Biochemist: The target is CbiG protein/precorrin-3B C17-methyltransferase from Gammaproteobacteria, possibly a single domain of it: MEKVFVGVGCTPGLHPDVMMTAVLRALRKVGLAPDAVGGLATIAQRRDEPAIVLTARHHGWDIQAFSAEALSRVPVPNPSERVRQVMGTPAVAEAAALLAAGTRDPKHLLLEKRVHRDGERKAATVSIARCPAVPIR

The starting binder is a nanobody, numbered sequentially along its chain: EVQLVESGGGVVQPGRSLRLSCAASGFTISDVIMSWVRQAPGKGLEWIGDIFKAGQTYYNPSLKSLVTISRDDSTNTLYLQMNSLRAEDTAIYYCAKQGSVNRNGYDLWGKGTLVTVSS

Predicted starting complex, target first:
């Protein structure tokens, strides 16, 4: 069974239903069900956001949280200067997905960053990465 | 030391309300995510709800209309208000502290307080 990892970011206070919808839509877009997910990944500053915690609980997923420094060292296709200024890294969702999947190579992104807005100036970001092929020992 | 102590359980008639307390020591409850969880006889653990650091509360959808979680930061105490109690609400009620590690889970539990709903 091919494992994937879902990387997420969010505006503080984002309603959990927005994140839950965003994650399911992202999985549907790449043709995957929630049982293909090995875990949820994010930046440490958002690890305890209700949107992230409740999404992981709903699906029975573990959360991996990465420092802004670790995320900043991952090349990503959709960097944001605004996110860099606020969070200390130009990327959260894509970089977190890749690191959780055990890679720093953006070719393993199945889904580049997608933004889901709630109409109240808050947003979820979602990305999906696959694990690299495991070498024969 | 670091502990959670639940109180306020007992025997209550159906239709009544009950308020449970959870006194925390050794840490500040507003610095962590706190939860209420219950276990009915012969059943697994059932999540009731969470209170987040900034005071936002979220509930198990099946219990949302029946319960309210609150916290008093000045006394470091967590509360569970339960209304319109029914026999199926008979359970041991626990408060729990969510851990800060990269896993879902609770790293500190109270001993629990028994609520029996019986006519």
């Amino acid at each position: 069974m091919e494992k994937v990892f879902v990387g997420v970011g969010c505006t503080p206070g984002l309603h959990p239903d927005v994140m839950m919808t965003a994650v399911l839509r992202a999985l549907r877009k790449v043709g995957l069900a929630p049982d293909a997910v090995g875990g949820l990944a994010t930046i440490a500053q958002r690890r305890d956001e209700p949107a992230i915690v409740l999404t992981a609980r709903h699906h029975g997923w573990d959360i991996q949280a990465f420092s802004a420094e670790a995320l900043s060292r991952v090349p990503v296709p959709n960097p944001s200067e605004r996110v860099r200024q606020v969070m200390g890294t130009p990327a959260v969702a894509e970089a977190a997905a890749l690191l959780a999947a055990g890679t720093r190579d953006p070719k393993h992104l199945l889904l580049e960053k997608r933004v889901h807005r709630d109409g109240e100036r808050k947003a979820a970001t979602v990305s999906i990465a696959r694990c690299p092929a495991v070498p024969i020992r | 030391e670091v502990q959670l102590v639940e109180s306020g359980g007992g025997v209550v008639q159906p239709g009544r309300s009950l308020r449970l307390s959870c006194a925390a020591s050794g840490f500040t409850i507003s610095d962590v995510i706190m939860s209420w969880v219950r276990q009915a006889p012969g059943k697994g653990l059932e999540w009731i709800g969470d209170i987040f650091k900034a005071g936002q509360t979220y509930y198990n959808p099946s219990l949302k209309s029946l319960v309210t979680i609150s916290r008093d930061d000045s006394t470091n105490t967590l509360y569970l208000q339960m209304n319109s109690l029914r026999a199926e609400d008979t359970a041991i009620y626990y408060c729990a502290k969510q851990g800060s590690v990269n896993r879902n889970g609770y790293d500190l539990w109270g001993k629990g307080t028994l609520v029996t709903v019986s006519s």

Where is the site?

Structural biologist: It spans the target's helical residues Pro16, Arg47, Pro50, Val53, Leu54, Ala56 and Arg57, strand residues Ile63 and Gln64, and loop residues Asp48, Glu49, Trp61 and Asp62. The structures and binding effects here are all computed, so they are plausible estimates rather than measurements.

Biochemist: What does lysine in place of Asn102, in the binder's CDR3, do?

Structural biologist: It is predicted to diminish binding. Neither the starting nanobody nor this mutant is placed reliably on the target, so contacts cannot say why.

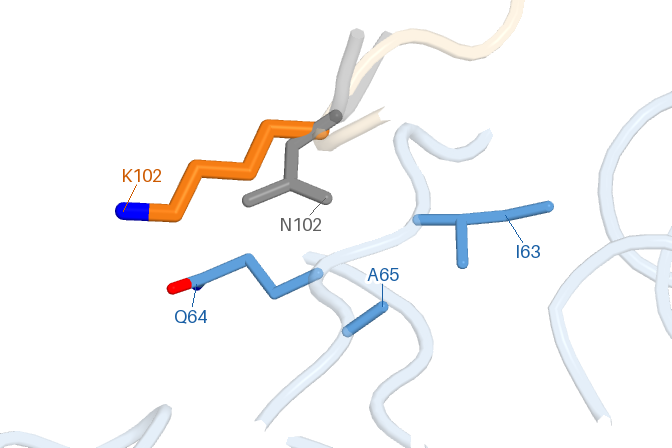
Lysine (orange) in place of Asn102 (gray), with target Ile63, Gln64 and Ala65 (blue). Only one of the repeated predictions is pictured each time, with dashes for its possible hydrogen bonds; only those that persist from model to model count as bonds in the text.

Biochemist: And serine in place of Asn102?

Structural biologist: That too is predicted to diminish binding, again without a dependable pose to interpret.

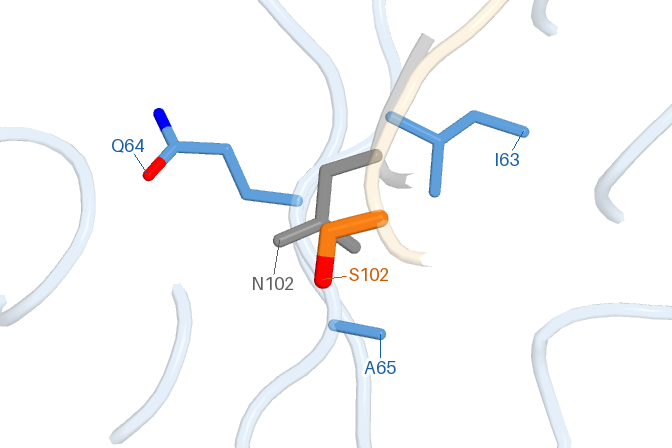
Serine in place of Asn102, with target Ile63, Gln64 and Ala65.

Biochemist: How about threonine in place of Gln56 in CDR2, with glycine in place of Asn104 in CDR3?

Structural biologist: Together they are predicted to diminish binding. The placement stays uncertain, and their effects cannot be separated.

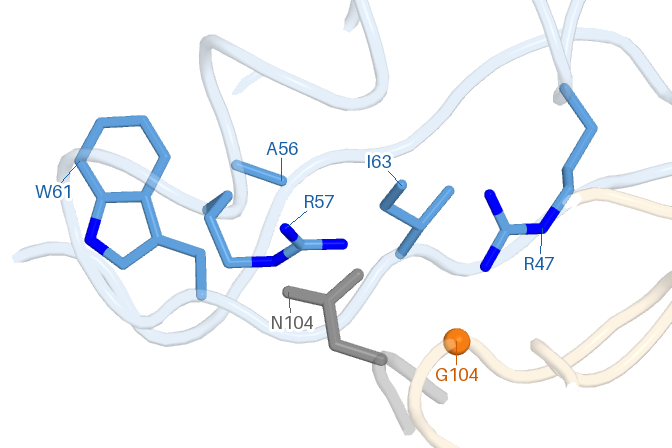
Glycine in place of Asn104, with target Arg47, Ala56, Arg57, Trp61 and Ile63.

Biochemist: Glutamate in place of Gln98, in CDR3?

Structural biologist: The prediction is diminished binding, with no trustworthy contacts to explain it. The starting sequence remains the current lead.

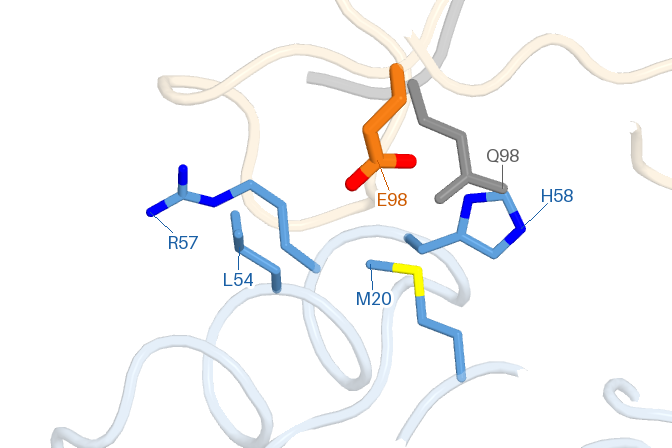
Glutamate in place of Gln98, with the old binder overlaid on the new pose beside target Met20, Leu54, Arg57 and His58.

Biochemist: What about serine in place of Val101, in the same loop?

Structural biologist: This mutant is predicted to boost binding and becomes the current lead. A credible pose now appears, with binder Ser101 grazing target Arg47. A small polar side chain may suit the loop better than branched, hydrophobic valine, though so light a contact hardly explains the gain.

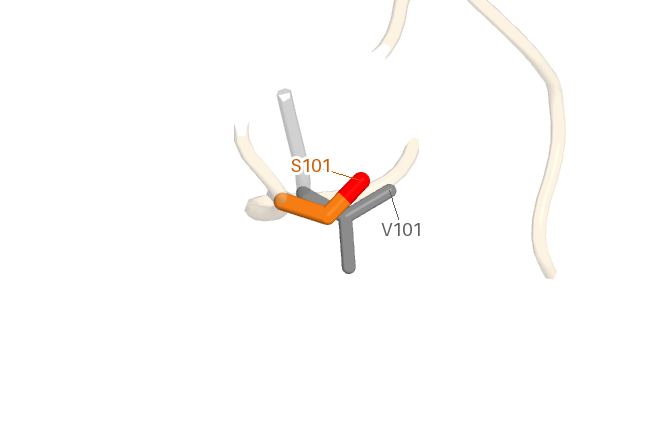
Serine in place of Val101, with no target residue close enough to draw.

Biochemist: In CDR2, what of tyrosine in place of Asp50 plus tryptophan in place of Phe52?

Structural biologist: They are predicted to diminish binding greatly. In the current lead, binder Asp50 forms a salt bridge with target Arg57, and Phe52 rests against target Pro50 and Val53. The mutant has no clear placement; lost charge, added bulk or both could be responsible.

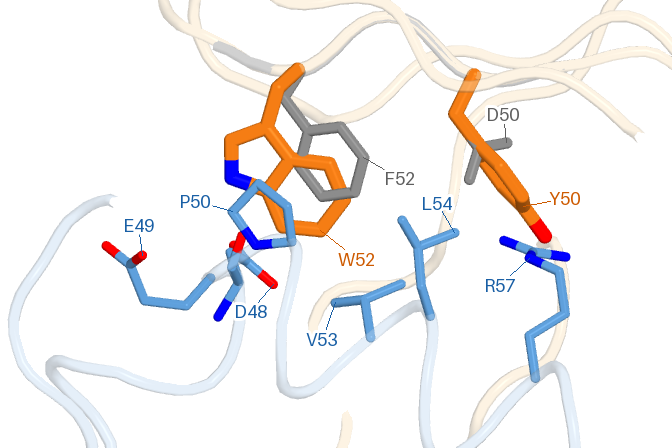
Tyrosine in place of Asp50 and tryptophan in place of Phe52, overlaid on the earlier pose beside target Pro50, Val53 and Arg57.

Biochemist: And glutamate in place of Gln56?

Structural biologist: Predicted binding is sharply diminished, and the pose becomes uncertain. Binder Gln56 only brushes target Pro50, which explains little. Perhaps a negative charge is unwelcome near the target's Asp48 and Glu49.

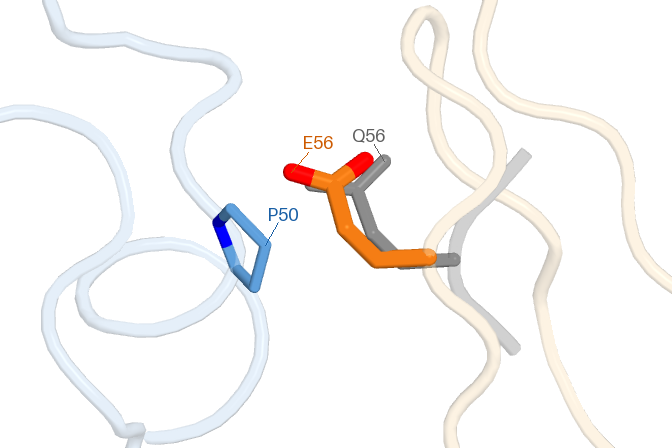
Glutamate in place of Gln56, with target Pro50.

Biochemist: Suppose CDR2 has tryptophan in place of Phe52 and asparagine in place of Lys53?

Structural biologist: That pair is predicted to diminish binding greatly, leaving no reliable pose. Binder Lys53 lies against target Asp48 in a salt bridge, which neutral asparagine cannot form. Phe52's fit against target Pro50 and Val53 may also be disturbed, so neither substitution takes sole blame.

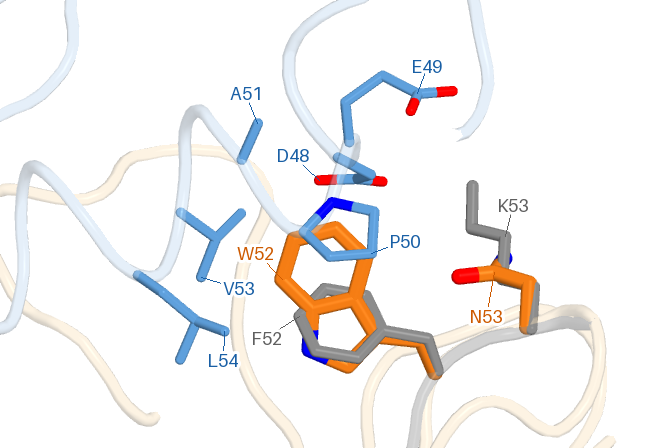
Tryptophan in place of Phe52 and asparagine in place of Lys53, overlaid on the earlier pose beside target Asp48, Pro50 and Val53.

Biochemist: What about leucine in place of Gln98 with valine in place of Asn104?

Structural biologist: These are predicted to boost binding greatly, and both join the current lead. Binder Leu98 skims target Val53 and Arg57, just as glutamine does. Where Asn104 only brushes target Arg47, Ala56, Arg57, Trp61, Asp62 and Ile63, Val104 settles against Ile63. Binder Phe52 also gains contact with target Leu54. Better hydrophobic packing is a likely reason, but neither substitution is tested alone.

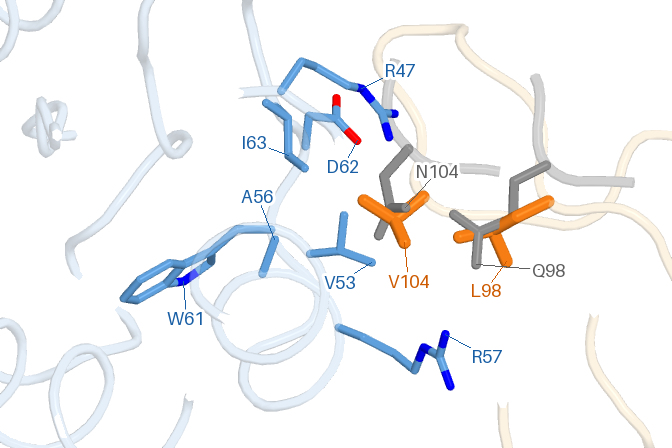
Leucine in place of Gln98 and valine in place of Asn104, with target Val53, Arg57 and Ile63.

Biochemist: On this background, what does lysine in place of Asn102 do?

Structural biologist: Here it is predicted to boost binding, and it is kept. The backbone hydrogen bond to target Ile63's backbone persists, while packing shifts from Ile63 to target Asp62 and Gln64. In CDR1, Ile33 gains contact with target Val53. Lysine's length and positive charge plausibly suit the area around Asp62. Since the same substitution fares worse in the starting nanobody, its benefit may require an already positioned loop.

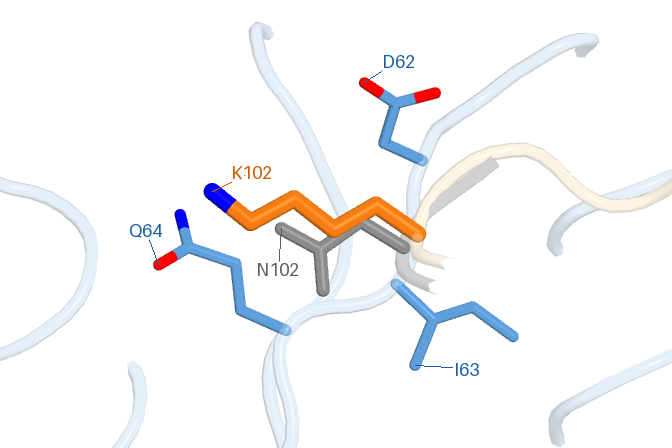
Lysine in place of Asn102, with target Asp62, Ile63 and Gln64.

Biochemist: Methionine in place of Asp50?

Structural biologist: It is predicted to diminish binding severely. The salt bridge to target Arg57 gives way to glancing contacts with Val53, Leu54 and Arg57. The binder's framework Trp47 gains packing against target Leu54, but Ile33 loses target Val53 and Phe52 loses target Glu49. A hydrophobic side chain apparently cannot replace the charge pair.

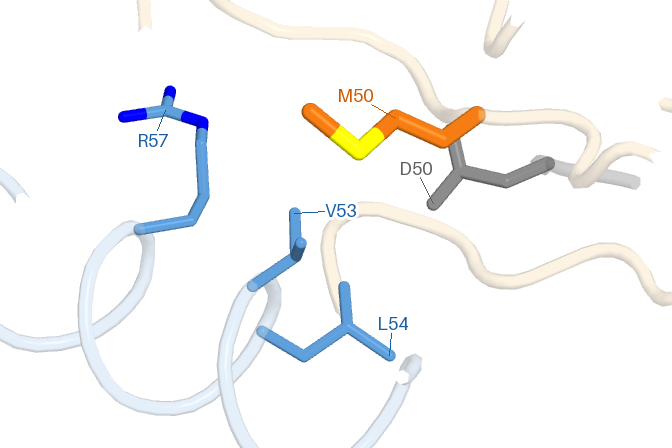
Methionine in place of Asp50, with target Val53, Leu54 and Arg57.

Biochemist: How does histidine in place of Lys53 fare?

Structural biologist: Greatly diminished binding is predicted, with no settled pose. Histidine is shorter and mostly uncharged, so it probably cannot maintain lysine's packing and salt bridge with target Asp48.

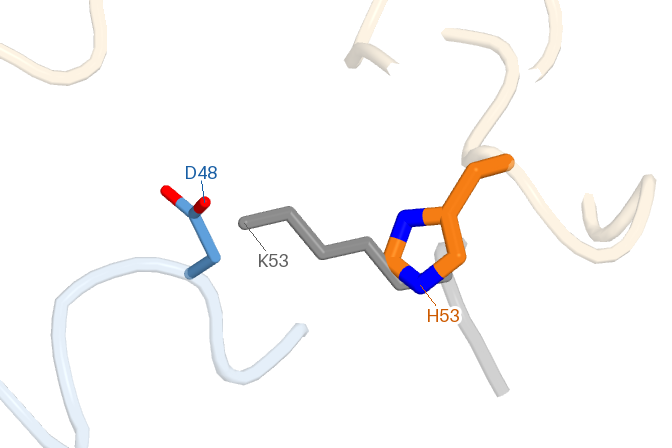
Histidine in place of Lys53, with target Asp48.

Biochemist: And tyrosine in place of Lys102?

Structural biologist: That is predicted to diminish binding sharply. Lys102 lies along target Asp62 and Gln64 with its backbone bonded to Ile63, whereas the mutant cannot be placed with confidence. A broad neutral ring may fit there less readily than a flexible, charged chain.

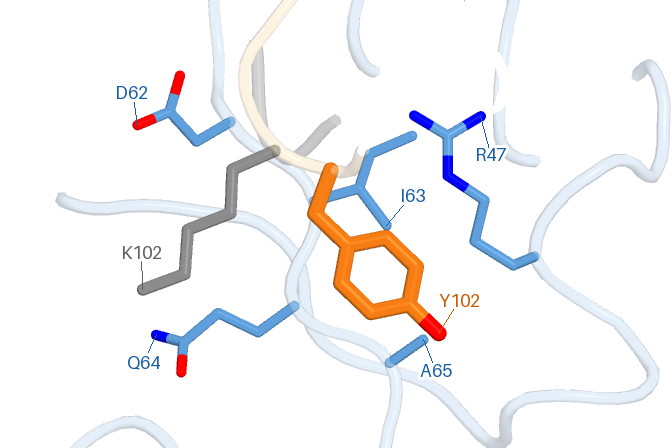
Tyrosine in place of Lys102, overlaid on the earlier pose beside target Asp62, Ile63 and Gln64.

Biochemist: What about asparagine in place of Leu98 and glutamate in place of Ser100, both in CDR3?

Structural biologist: This combination is predicted to diminish binding greatly, and its pose is unresolved. In the current lead, Leu98 only grazes target Val53 and Arg57, and Ser100 target Arg47. Those faint contacts do not account for so large a loss.

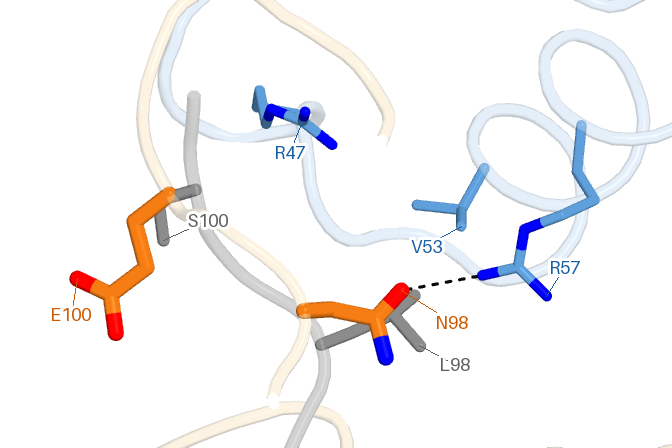
Asparagine in place of Leu98 and glutamate in place of Ser100, with target Arg47, Val53 and Arg57.

Biochemist: What does tryptophan in place of Phe52 do by itself?

Structural biologist: Even alone, it is predicted to diminish binding greatly, with no dependable placement. Phe52 nestles against target Glu49, Pro50, Val53 and Leu54, where the larger indole may not fit. That could also contribute to the losses in both double mutants containing it.

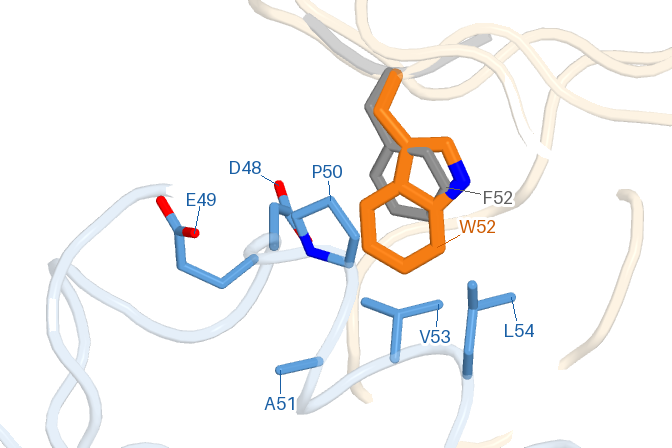
Tryptophan in place of Phe52, overlaid on the earlier pose beside target Glu49, Pro50, Val53 and Leu54.

Biochemist: And in CDR3, asparagine in place of Val104 with glutamine in place of Tyr106?

Structural biologist: Predicted binding is strongly diminished, and the pose is uncertain. In the current lead, Val104 sits against target Arg57 and Ile63, while Tyr106 just reaches Arg57. Losing valine's packing is a plausible cause, but the tyrosine may matter too.

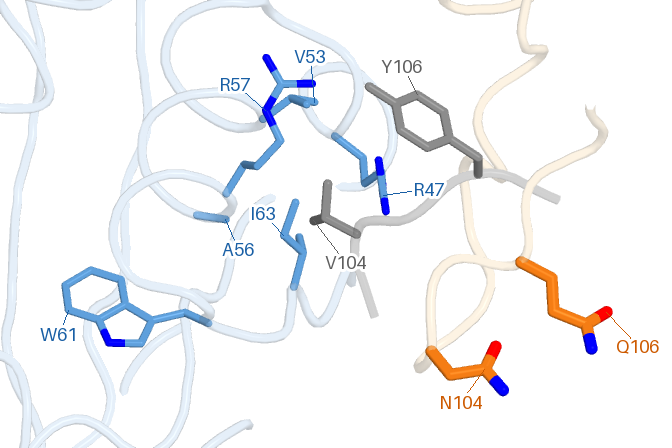
Asparagine in place of Val104 and glutamine in place of Tyr106, overlaid on the earlier pose beside target Arg57 and Ile63.

Biochemist: Which design is best overall?

Structural biologist: The one carrying Leu98, Ser101, Lys102 and Val104. Its interface is modelled confidently, and it is predicted to bind far better than the start: EVQLVESGGGVVQPGRSLRLSCAASGFTISDVIMSWVRQAPGKGLEWIGDIFKAGQTYYNPSLKSLVTISRDDSTNTLYLQMNSLRAEDTAIYYCAKLGSSKRVGYDLWGKGTLVTVSS

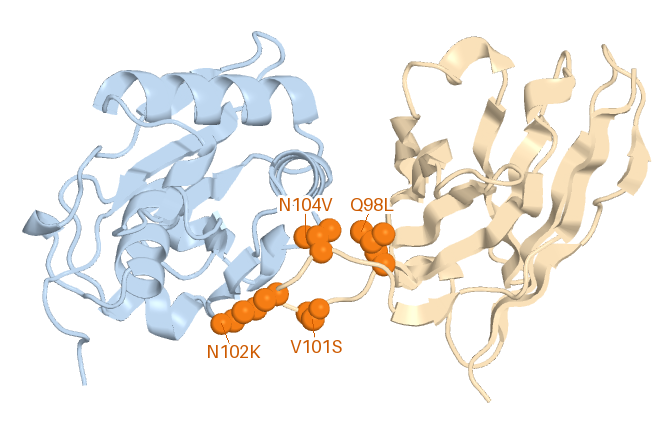
The final complex, with the target pale blue, the binder pale orange and side chains differing from the start as orange spheres.

Biochemist: So what does this target want from a binder?

Structural biologist: The predictions favor hydrophobic packing flanked by charge pairs. In CDR2, that means phenylalanine at 52 against the target's helix, aspartate at 50 for target Arg57, and lysine at 53 for target Asp48. Binder Ile33, Trp47 and Tyr58 add packing, and Arg103 forms a salt bridge with target Asp62, though no mutant tests these.

In CDR3, they favor serine at 101, which makes a backbone hydrogen bond with target Arg47, and lysine at 102 along the target's strand once the loop is positioned. Compact, hydrophobic valine at 104 suits target Ile63, with leucine at 98 as its companion. They disfavor removing either CDR2 salt bridge, enlarging binder Phe52 to tryptophan, putting glutamate at 56 or tyrosine at 102, and the paired polar substitutions that remove Leu98 or Val104.